# Editing a minibinder against a phage protein

A glutamate juts from a strand of this phage protein, putting a negative charge among isoleucines and threonines. More acidic residues ring the site, so a binder must negotiate both charge and greasy surface.

The target sequence is MKNLEELKNRAIESGFKYAYGRFEEEVTPPHLIVTSPESDNFSADDKVFLKVNSLILELTTIKKDLEIENKIEENILYDVVWSKEETNIDDENVYNVSYFFEI

The starting 79-residue minibinder is GPPKLQKIAVPLAPYKENGKTKYTYLRVFVNKEKKKLYVLISKKITDKEIKKQIRKWIKENIKKVLGNKYLDYEIEIIN

Co-folded model of the target and the binder:
Amino acid sequence: MKNLEELKNRAIESGFKYAYGRFEEEVTPPHLIVTSPESDNFSADDKVFLKVNSLILELTTIKKDLEIENKIEENILYDVVWSKEETNIDDENVYNVSYFFEI
Amino acid sequence: GPPKLQKIAVPLAPYKENGKTKYTYLRVFVNKEKKKLYVLISKKITDKEIKKQIRKWIKENIKKVLGNKYLDYEIEIIN
């Protein structure tokens, strides 16, 4: 994966609702949101190191769905090293899976 | 039905570790209907004192980072 445009194309071709940063209108789960924390936030410690293309791909679902997660991992994130973290927002009855990777 | 929960930001939260300032990403979701902000701290942050610093920072600063339209929103911190 070379860039954000390729990520977007893979997500859309896989059938996902997809946005960078946020959706401009309300979108029902399941959906994907990608952010670039370093591009959206400036670090005060500019000597540490530059992770220029660190990305977070966030899957939001109404329930835990391993087929959707497998689809993301196999069809979108197949050529990057990623880690994932799952967080539930109990008051909202949703599951959030965050994929952390670099391009 | 329309979605009730939307992701809106990934701000950086500072904390001190061994005298050095470090940063962690927060993930922020909003429910506009409930006027509620969910602020998720990474589960990789396990140290109790660091969690305290980040929670304090969120309570004091997150709305300044997100903007004035969230000033009357309730904050729930998830770790």
């Amino acid at each position: 994966m070379k860039n954000l445009e390729e990520l977007k194309n893979r997500a859309i071709e896989s059938g996902f609702k997809y946005a960078y940063g946020r959706f401009e209108e309300e979108v029902t789960p399941p959906h994907l949101i990608v952010t670039s924390p370093e591009s959206d936030n400036f670090s005060a410690d500019d000597k540490v190191f530059l992770k220029v293309n660190s990305l977070i791909l966030e899957l939001t679902t109404i329930k835990k769905d391993l087929e959707i997660e497998n689809k993301i991992e196999e069809n979108i994130l197949y050529d990057v090293v990623w880690s994932k973290e799952e967080t539930n927002i109990d008051d909202e009855n949703v599951y959030n899976v965050s994929y952390f990777f670099e391009i | 039905g329309p979605p009730k929960l939307q992701k809106i930001a990934v701000p950086l939260a500072p904390y001190k570790e061994n005298g050095k300032t470090k940063y962690t990403y927060l993930r922020v979701f909003v429910n506009k209907e409930k006027k509620k902000l969910y602020v998720l701290i990474s589960k990789k942050i396990t140290d109790k004192e660091i969690k305290k610093q980040i929670r304090k920072w969120i309570k004091e600063n997150i709305k300044k980072v997100l903007g004035n339209k969230y000033l009357d929103y309730e904050i729930e911190i998830i770790n």

All structures and binding outcomes here are computed, not measured. Each mutant is made from the running best, initially the starting design, and every edit is in the binder.

## L5R+Y23F+Y38A+E76Q

True or false: these edits boost affinity? False; predicted affinity drops sharply. No reliable pose emerges, but L5 and Y38 both lay against target I89 and E92, so charging one and truncating the other plausibly spoils that patch.

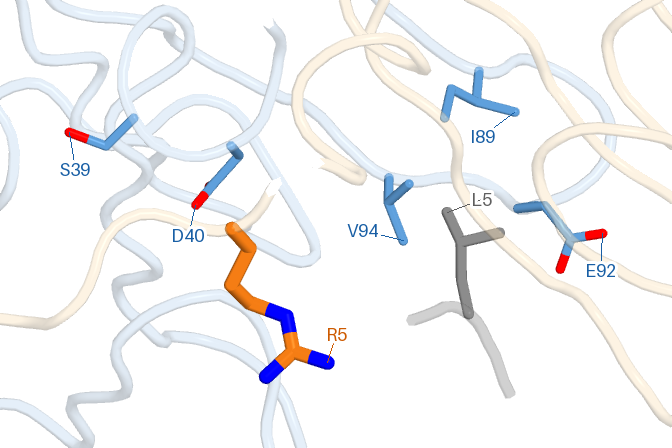
L5R overlaid on the earlier pose, with the old side chain gray, the new one orange and target residues, including I89, E92 and V94, blue. Here and below, any dashes link polar atoms that lie close in one sampled model; some don't hold up in repeat predictions, and the text doesn't count them.

## L5Y+S42Q

How does binding respond to this pair? It is predicted to improve greatly, and the mutant becomes the running best. Y5 still rests on target E92 and V94, while Q42 reaches target F100, which the shorter serine did not. Either edit could be responsible.

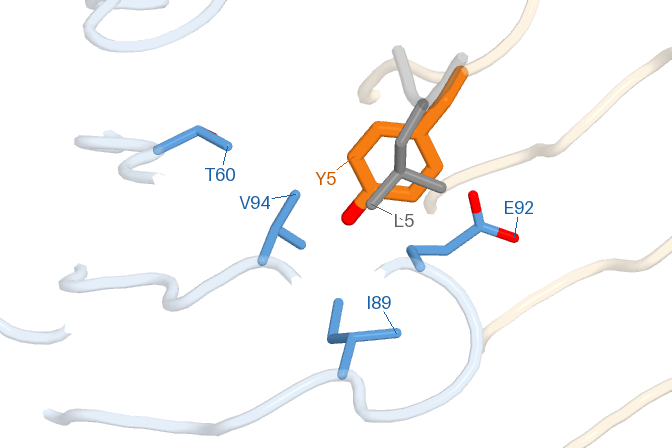
L5Y beside target T60, I89, E92 and V94.

## Y5V+Q6M

Where does this mutant stand against the running best? Far behind in predicted binding. The smaller V5 loses target V94. M6 settles onto target E25 and E26, while binder G1 and P3 let go of that E25.

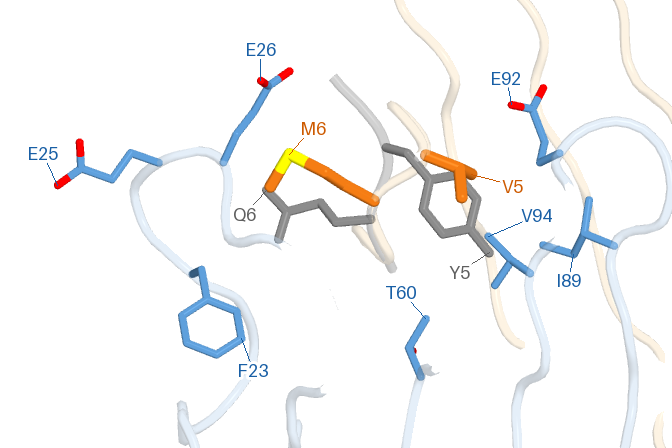
Y5V+Q6M with target E25, E26, E92 and V94.

## Y5V+N31R

Does this pair raise affinity? No, computed affinity plunges. Y5 and N31 both touched target E92, the latter through a hydrogen bond. Arginine might seem suited to that acid, but the pose is too uncertain to explain the loss.

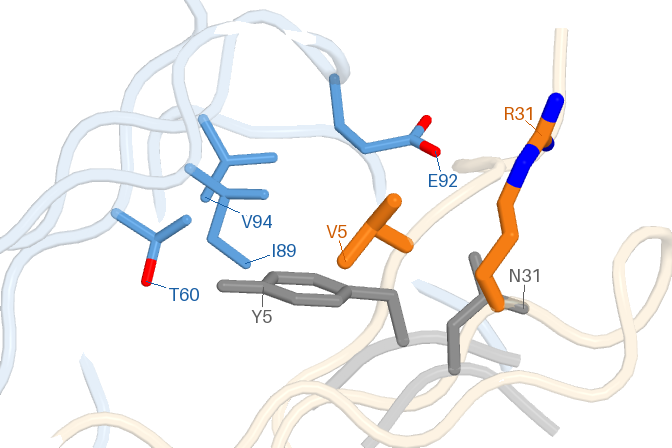
Y5V+N31R near target I89, E92 and V94.

## Q6E+V10I+I41K+Q42I

What do these edits do to binding? They impair it in the prediction. The pose shifts: I10 trades target T35, P37 and N41 for G21, and I42 leaves target F100 for I56 and E58. E6 sits near target E26, probably adding repulsion.

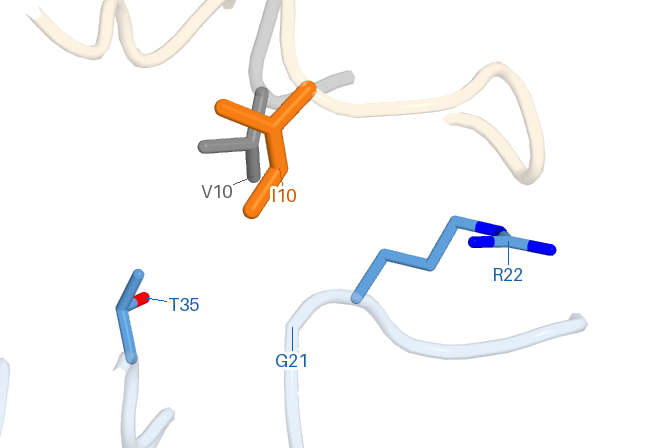
V10I near target G21, R22 and T35, with the old binder overlaid on the new pose.

## G1V+Y5F+Y23W+R27H

Is this mutant ahead of the running best or behind? Far behind in modelled binding, with no dependable pose. R27 made a salt bridge to target E85 and a hydrogen bond to target S98, which a shorter, mostly neutral histidine may struggle to replace.

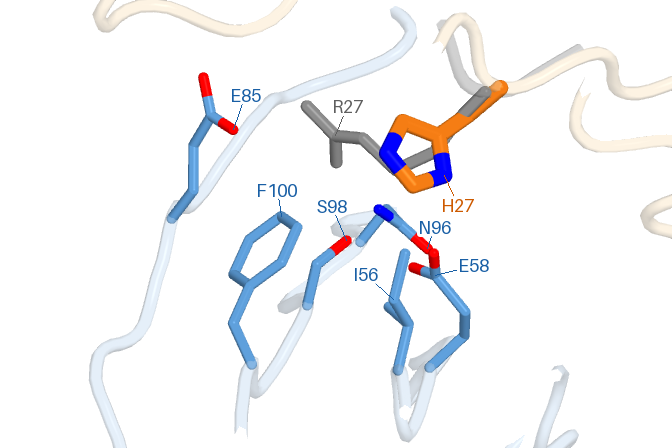
R27H among target I56, E85, S98 and F100.

## Q6K+K7Y+Y25W+K43G

True or false: this set strengthens binding? False; predicted binding is much weaker. The new contacts are uncertain, but K7Y removes the charge that paired with target E58, and K43G removes a side chain beside target E85.

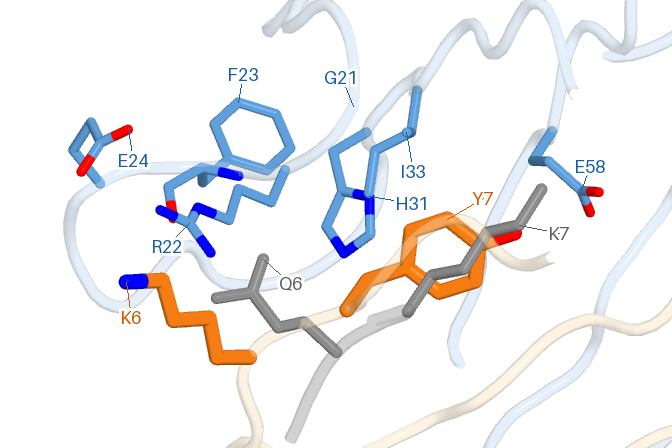
Q6K+K7Y near target R22, F23, I33 and E58.

## G1K+V10L+R27M+K43N

How does binding fare here? It is predicted to suffer badly. Methionine cannot reproduce R27's salt bridge to target E85, though without a trustworthy pose that is only one candidate cause.

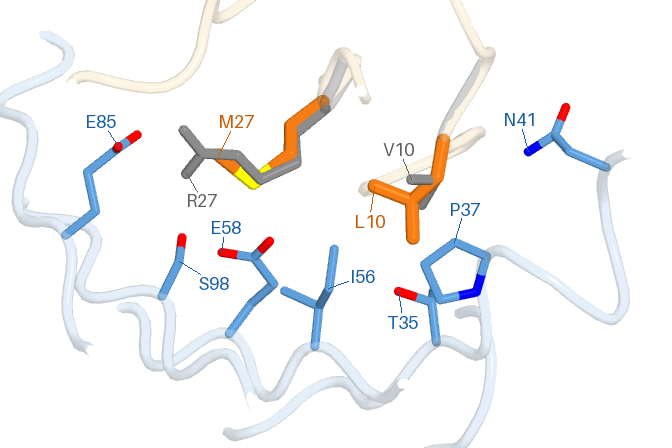
V10L+R27M overlaid on the earlier pose, near target T35, P37, E85 and S98.

## P3I+Y5L+K7Y+V10T

Where does this combination land? Far behind the running best in computed binding. Y7 keeps target I33 but forfeits the salt bridge to target E58. T10 hydrogen-bonds to target T35 yet loses target P37 and N41, apparently a poor exchange.

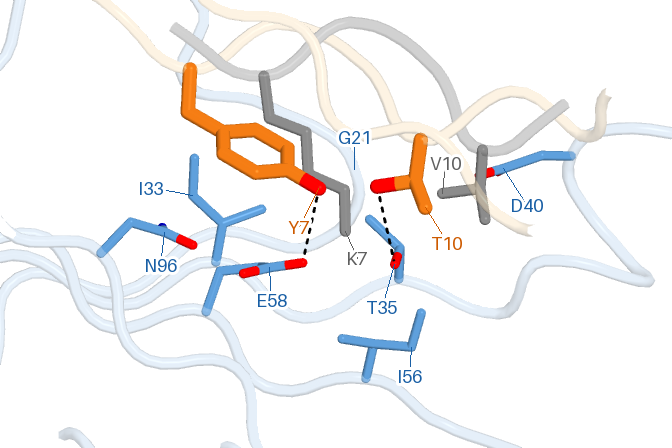
K7Y+V10T beside target I33, T35 and E58.

## K7R+N31R

Would these arginines boost affinity? No, predicted affinity falls steeply. R7 pairs with target E58 and R31 with target E92, but the pose shifts and position 7 loses its hydrogen bond to target T35. Salt bridges alone seem insufficient.

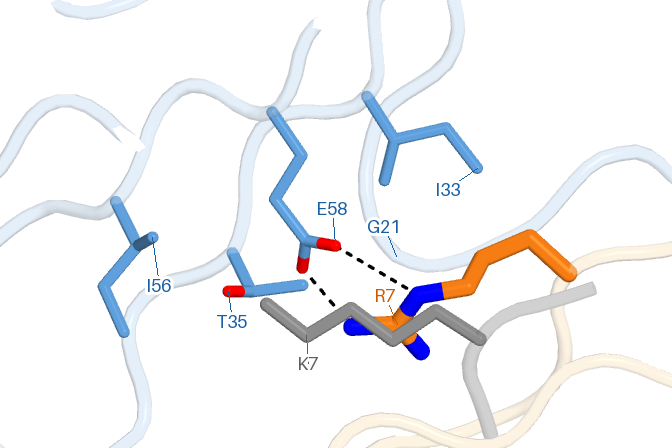
K7R near target I33, T35 and E58.

## Q6M+K7R

What is the effect of this pair? Predicted binding is severely impaired. M6 only grazes target R22 and F23, as glutamine did. R7 holds target E58 but loses target T35, and binder R27 slips off target F100; both losses may contribute.

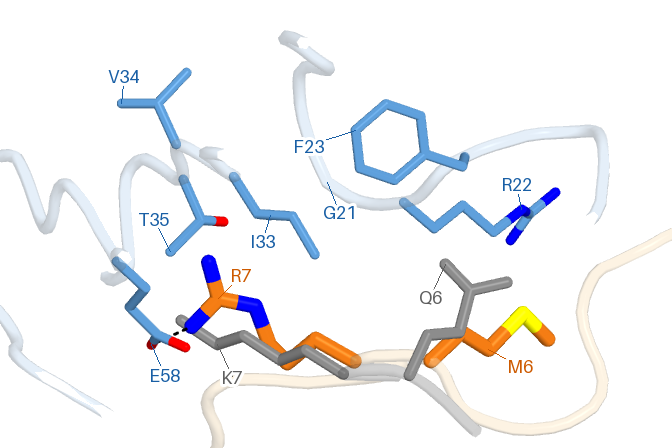
Q6M+K7R with target R22, F23, T35 and E58.

## G1H+P3A+K36R+K43T

How does this mutant compare with the running best? It trails in predicted binding. H1 and A3 give up the tail's hold on target F23, E25 and E26, and T43 loses a hydrogen bond to target E86. R36 preserves the salt bridge to target D91.

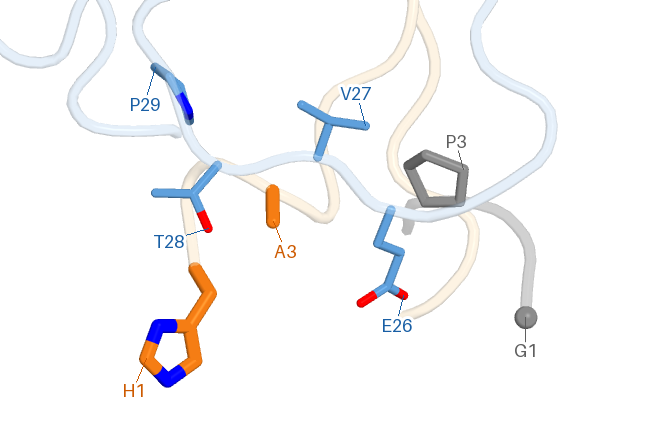
G1H+P3A near target E26, T28 and P29, with the old binder overlaid on the new pose.

## Y5V+Q6M+K7R+P11V

True or false: these edits increase affinity? True; predicted affinity rises sharply, making this the running best. R7 keeps lysine's links to target I33, T35 and E58 and adds a hydrogen bond to the backbone of target G21. Arginine's broad tip can serve several partners at once. V5 retains target E92 and V94, and M6 lies along target E25 and E26.

The first three edits all appeared in losing mutants. Only P11V is new, and V11 makes no lasting target contact. Removing proline may let the strand seat R7 better, but no mutant isolates that effect.

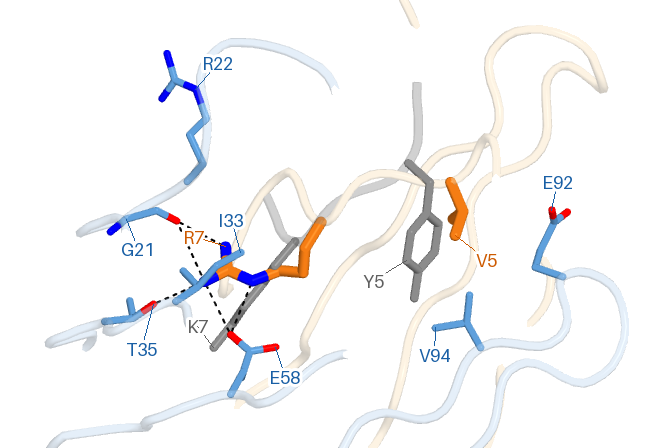
Y5V+K7R with target G21, T35, E58, E92 and V94.

## P3D+G67K

What happens to binding with this pair? It is predicted to stay about level, so neither edit is kept. D3 loses target P29 while binder G1 and P2 find target E92 and I62, perhaps compensating. Position 67 stays off the interface.

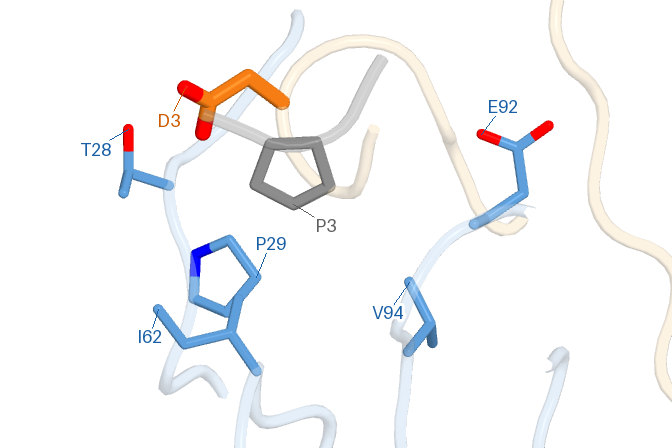
P3D near target P29, I62 and E92.

## P3D+T24S+I41M+K44R

Where does this mutant stand? Ahead in predicted binding, and it becomes the running best. R44 forms a backbone hydrogen bond to target E85, which lysine only brushed, although binder R27 loses its salt bridge there. M41 skims target T87, S24 makes no stable contact, and D3 again releases target P29. The loop around binder position 44 may explain the gain, but no single edit can claim it.

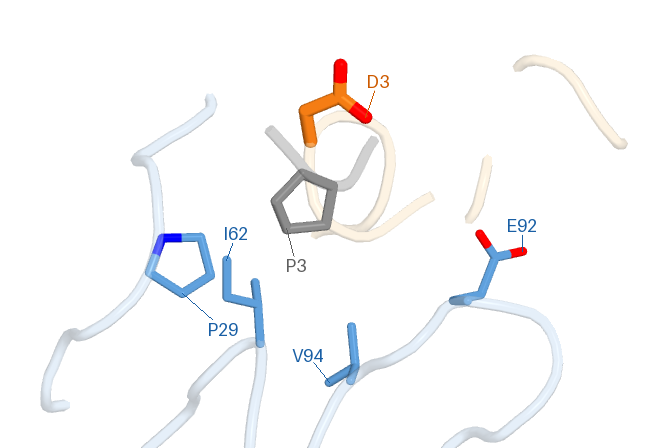
P3D with target P29, I62, E92 and V94.

## V10I+Y25H+R27H+E76D

Do these edits tighten binding? No, modelled binding weakens greatly and the pose shifts. H25 loses target E38, I56 and F100, while H27 swaps hydrogen bonds to target N96 and S98 for one to target E58. I10 also leaves target I56, and D76 remains near the like-charged target D91. Histidines may be too small to cover this surface.

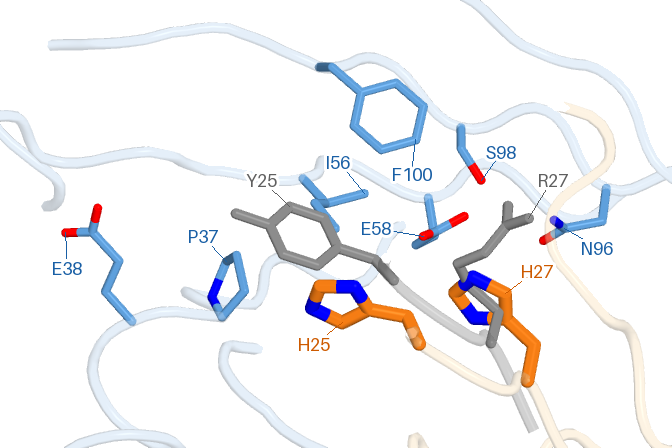
Y25H+R27H among target P37, E38, E58, S98 and F100.

## P2S+Y23K+R27Y+F29L

How do these edits affect binding? They are predicted to impair it heavily. Y27 lies against the sheet without arginine's hydrogen bonds, L29 loses target N96, and S2 loses target I62. A new hydrogen bond from K23 to target S43 apparently cannot compensate.

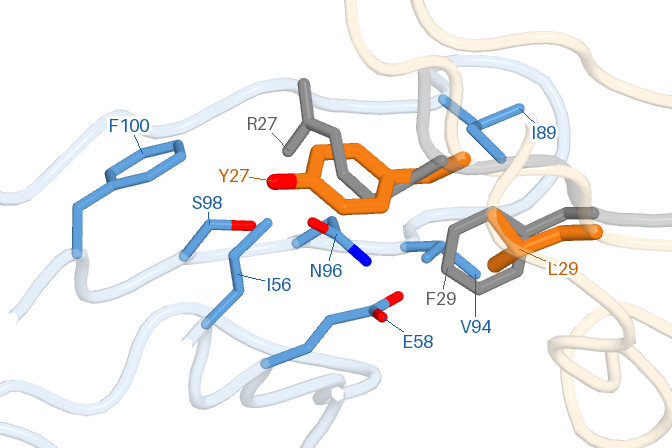
R27Y+F29L beside target E58, I89, N96 and S98.

## What this target wants

The best design carries P3D+L5V+Q6M+K7R+P11V+T24S+I41M+S42Q+K44R and is predicted to bind far better than the start.

Its sequence is GPDKVMRIAVVLAPYKENGKTKYSYLRVFVNKEKKKLYVLMQKRITDKEIKKQIRKWIKENIKKVLGNKYLDYEIEIIN

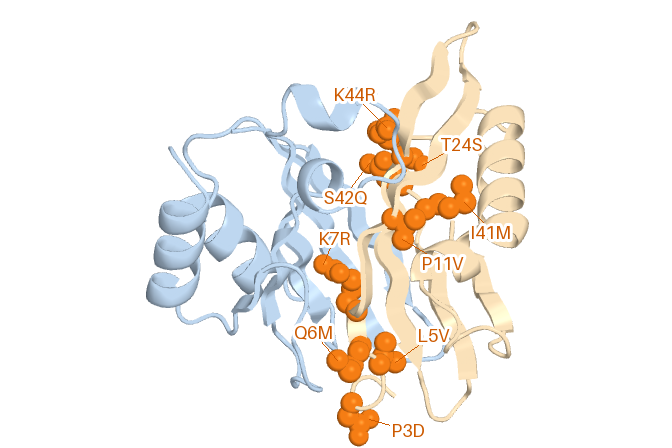
The final complex, with the target pale blue, the binder pale orange and the changed side chains as orange spheres.

The predictions favor long, positive hydrogen-bond donors around target E58. Binder R7 pairs with it and reaches target G21 and T35, while binder R27 bonds to target N96 and S98. Every mutant replacing R27 fares much worse, though each carries other edits, and R7 succeeds only in designs that also have V5, M6 and V11.

Nearby, they favor hydrophobic and aromatic side chains: binder V10 and Y25 over target P37 and I56, and binder F29, Y38, L40 and I78 around target I89. Polar residues finish the rim. Binder N31, K34 and K36 meet the acidic loop at target D91 and E92, binder Q42 rests on target F100, and the backbone of binder K43 and R44 holds target E85.

The predictions argue against removing the charge at binder positions 7 and 27, shrinking the tyrosines at 25 and 38, or placing an acid at position 6. Because these edits all come in groups, each is best judged alongside its neighbours.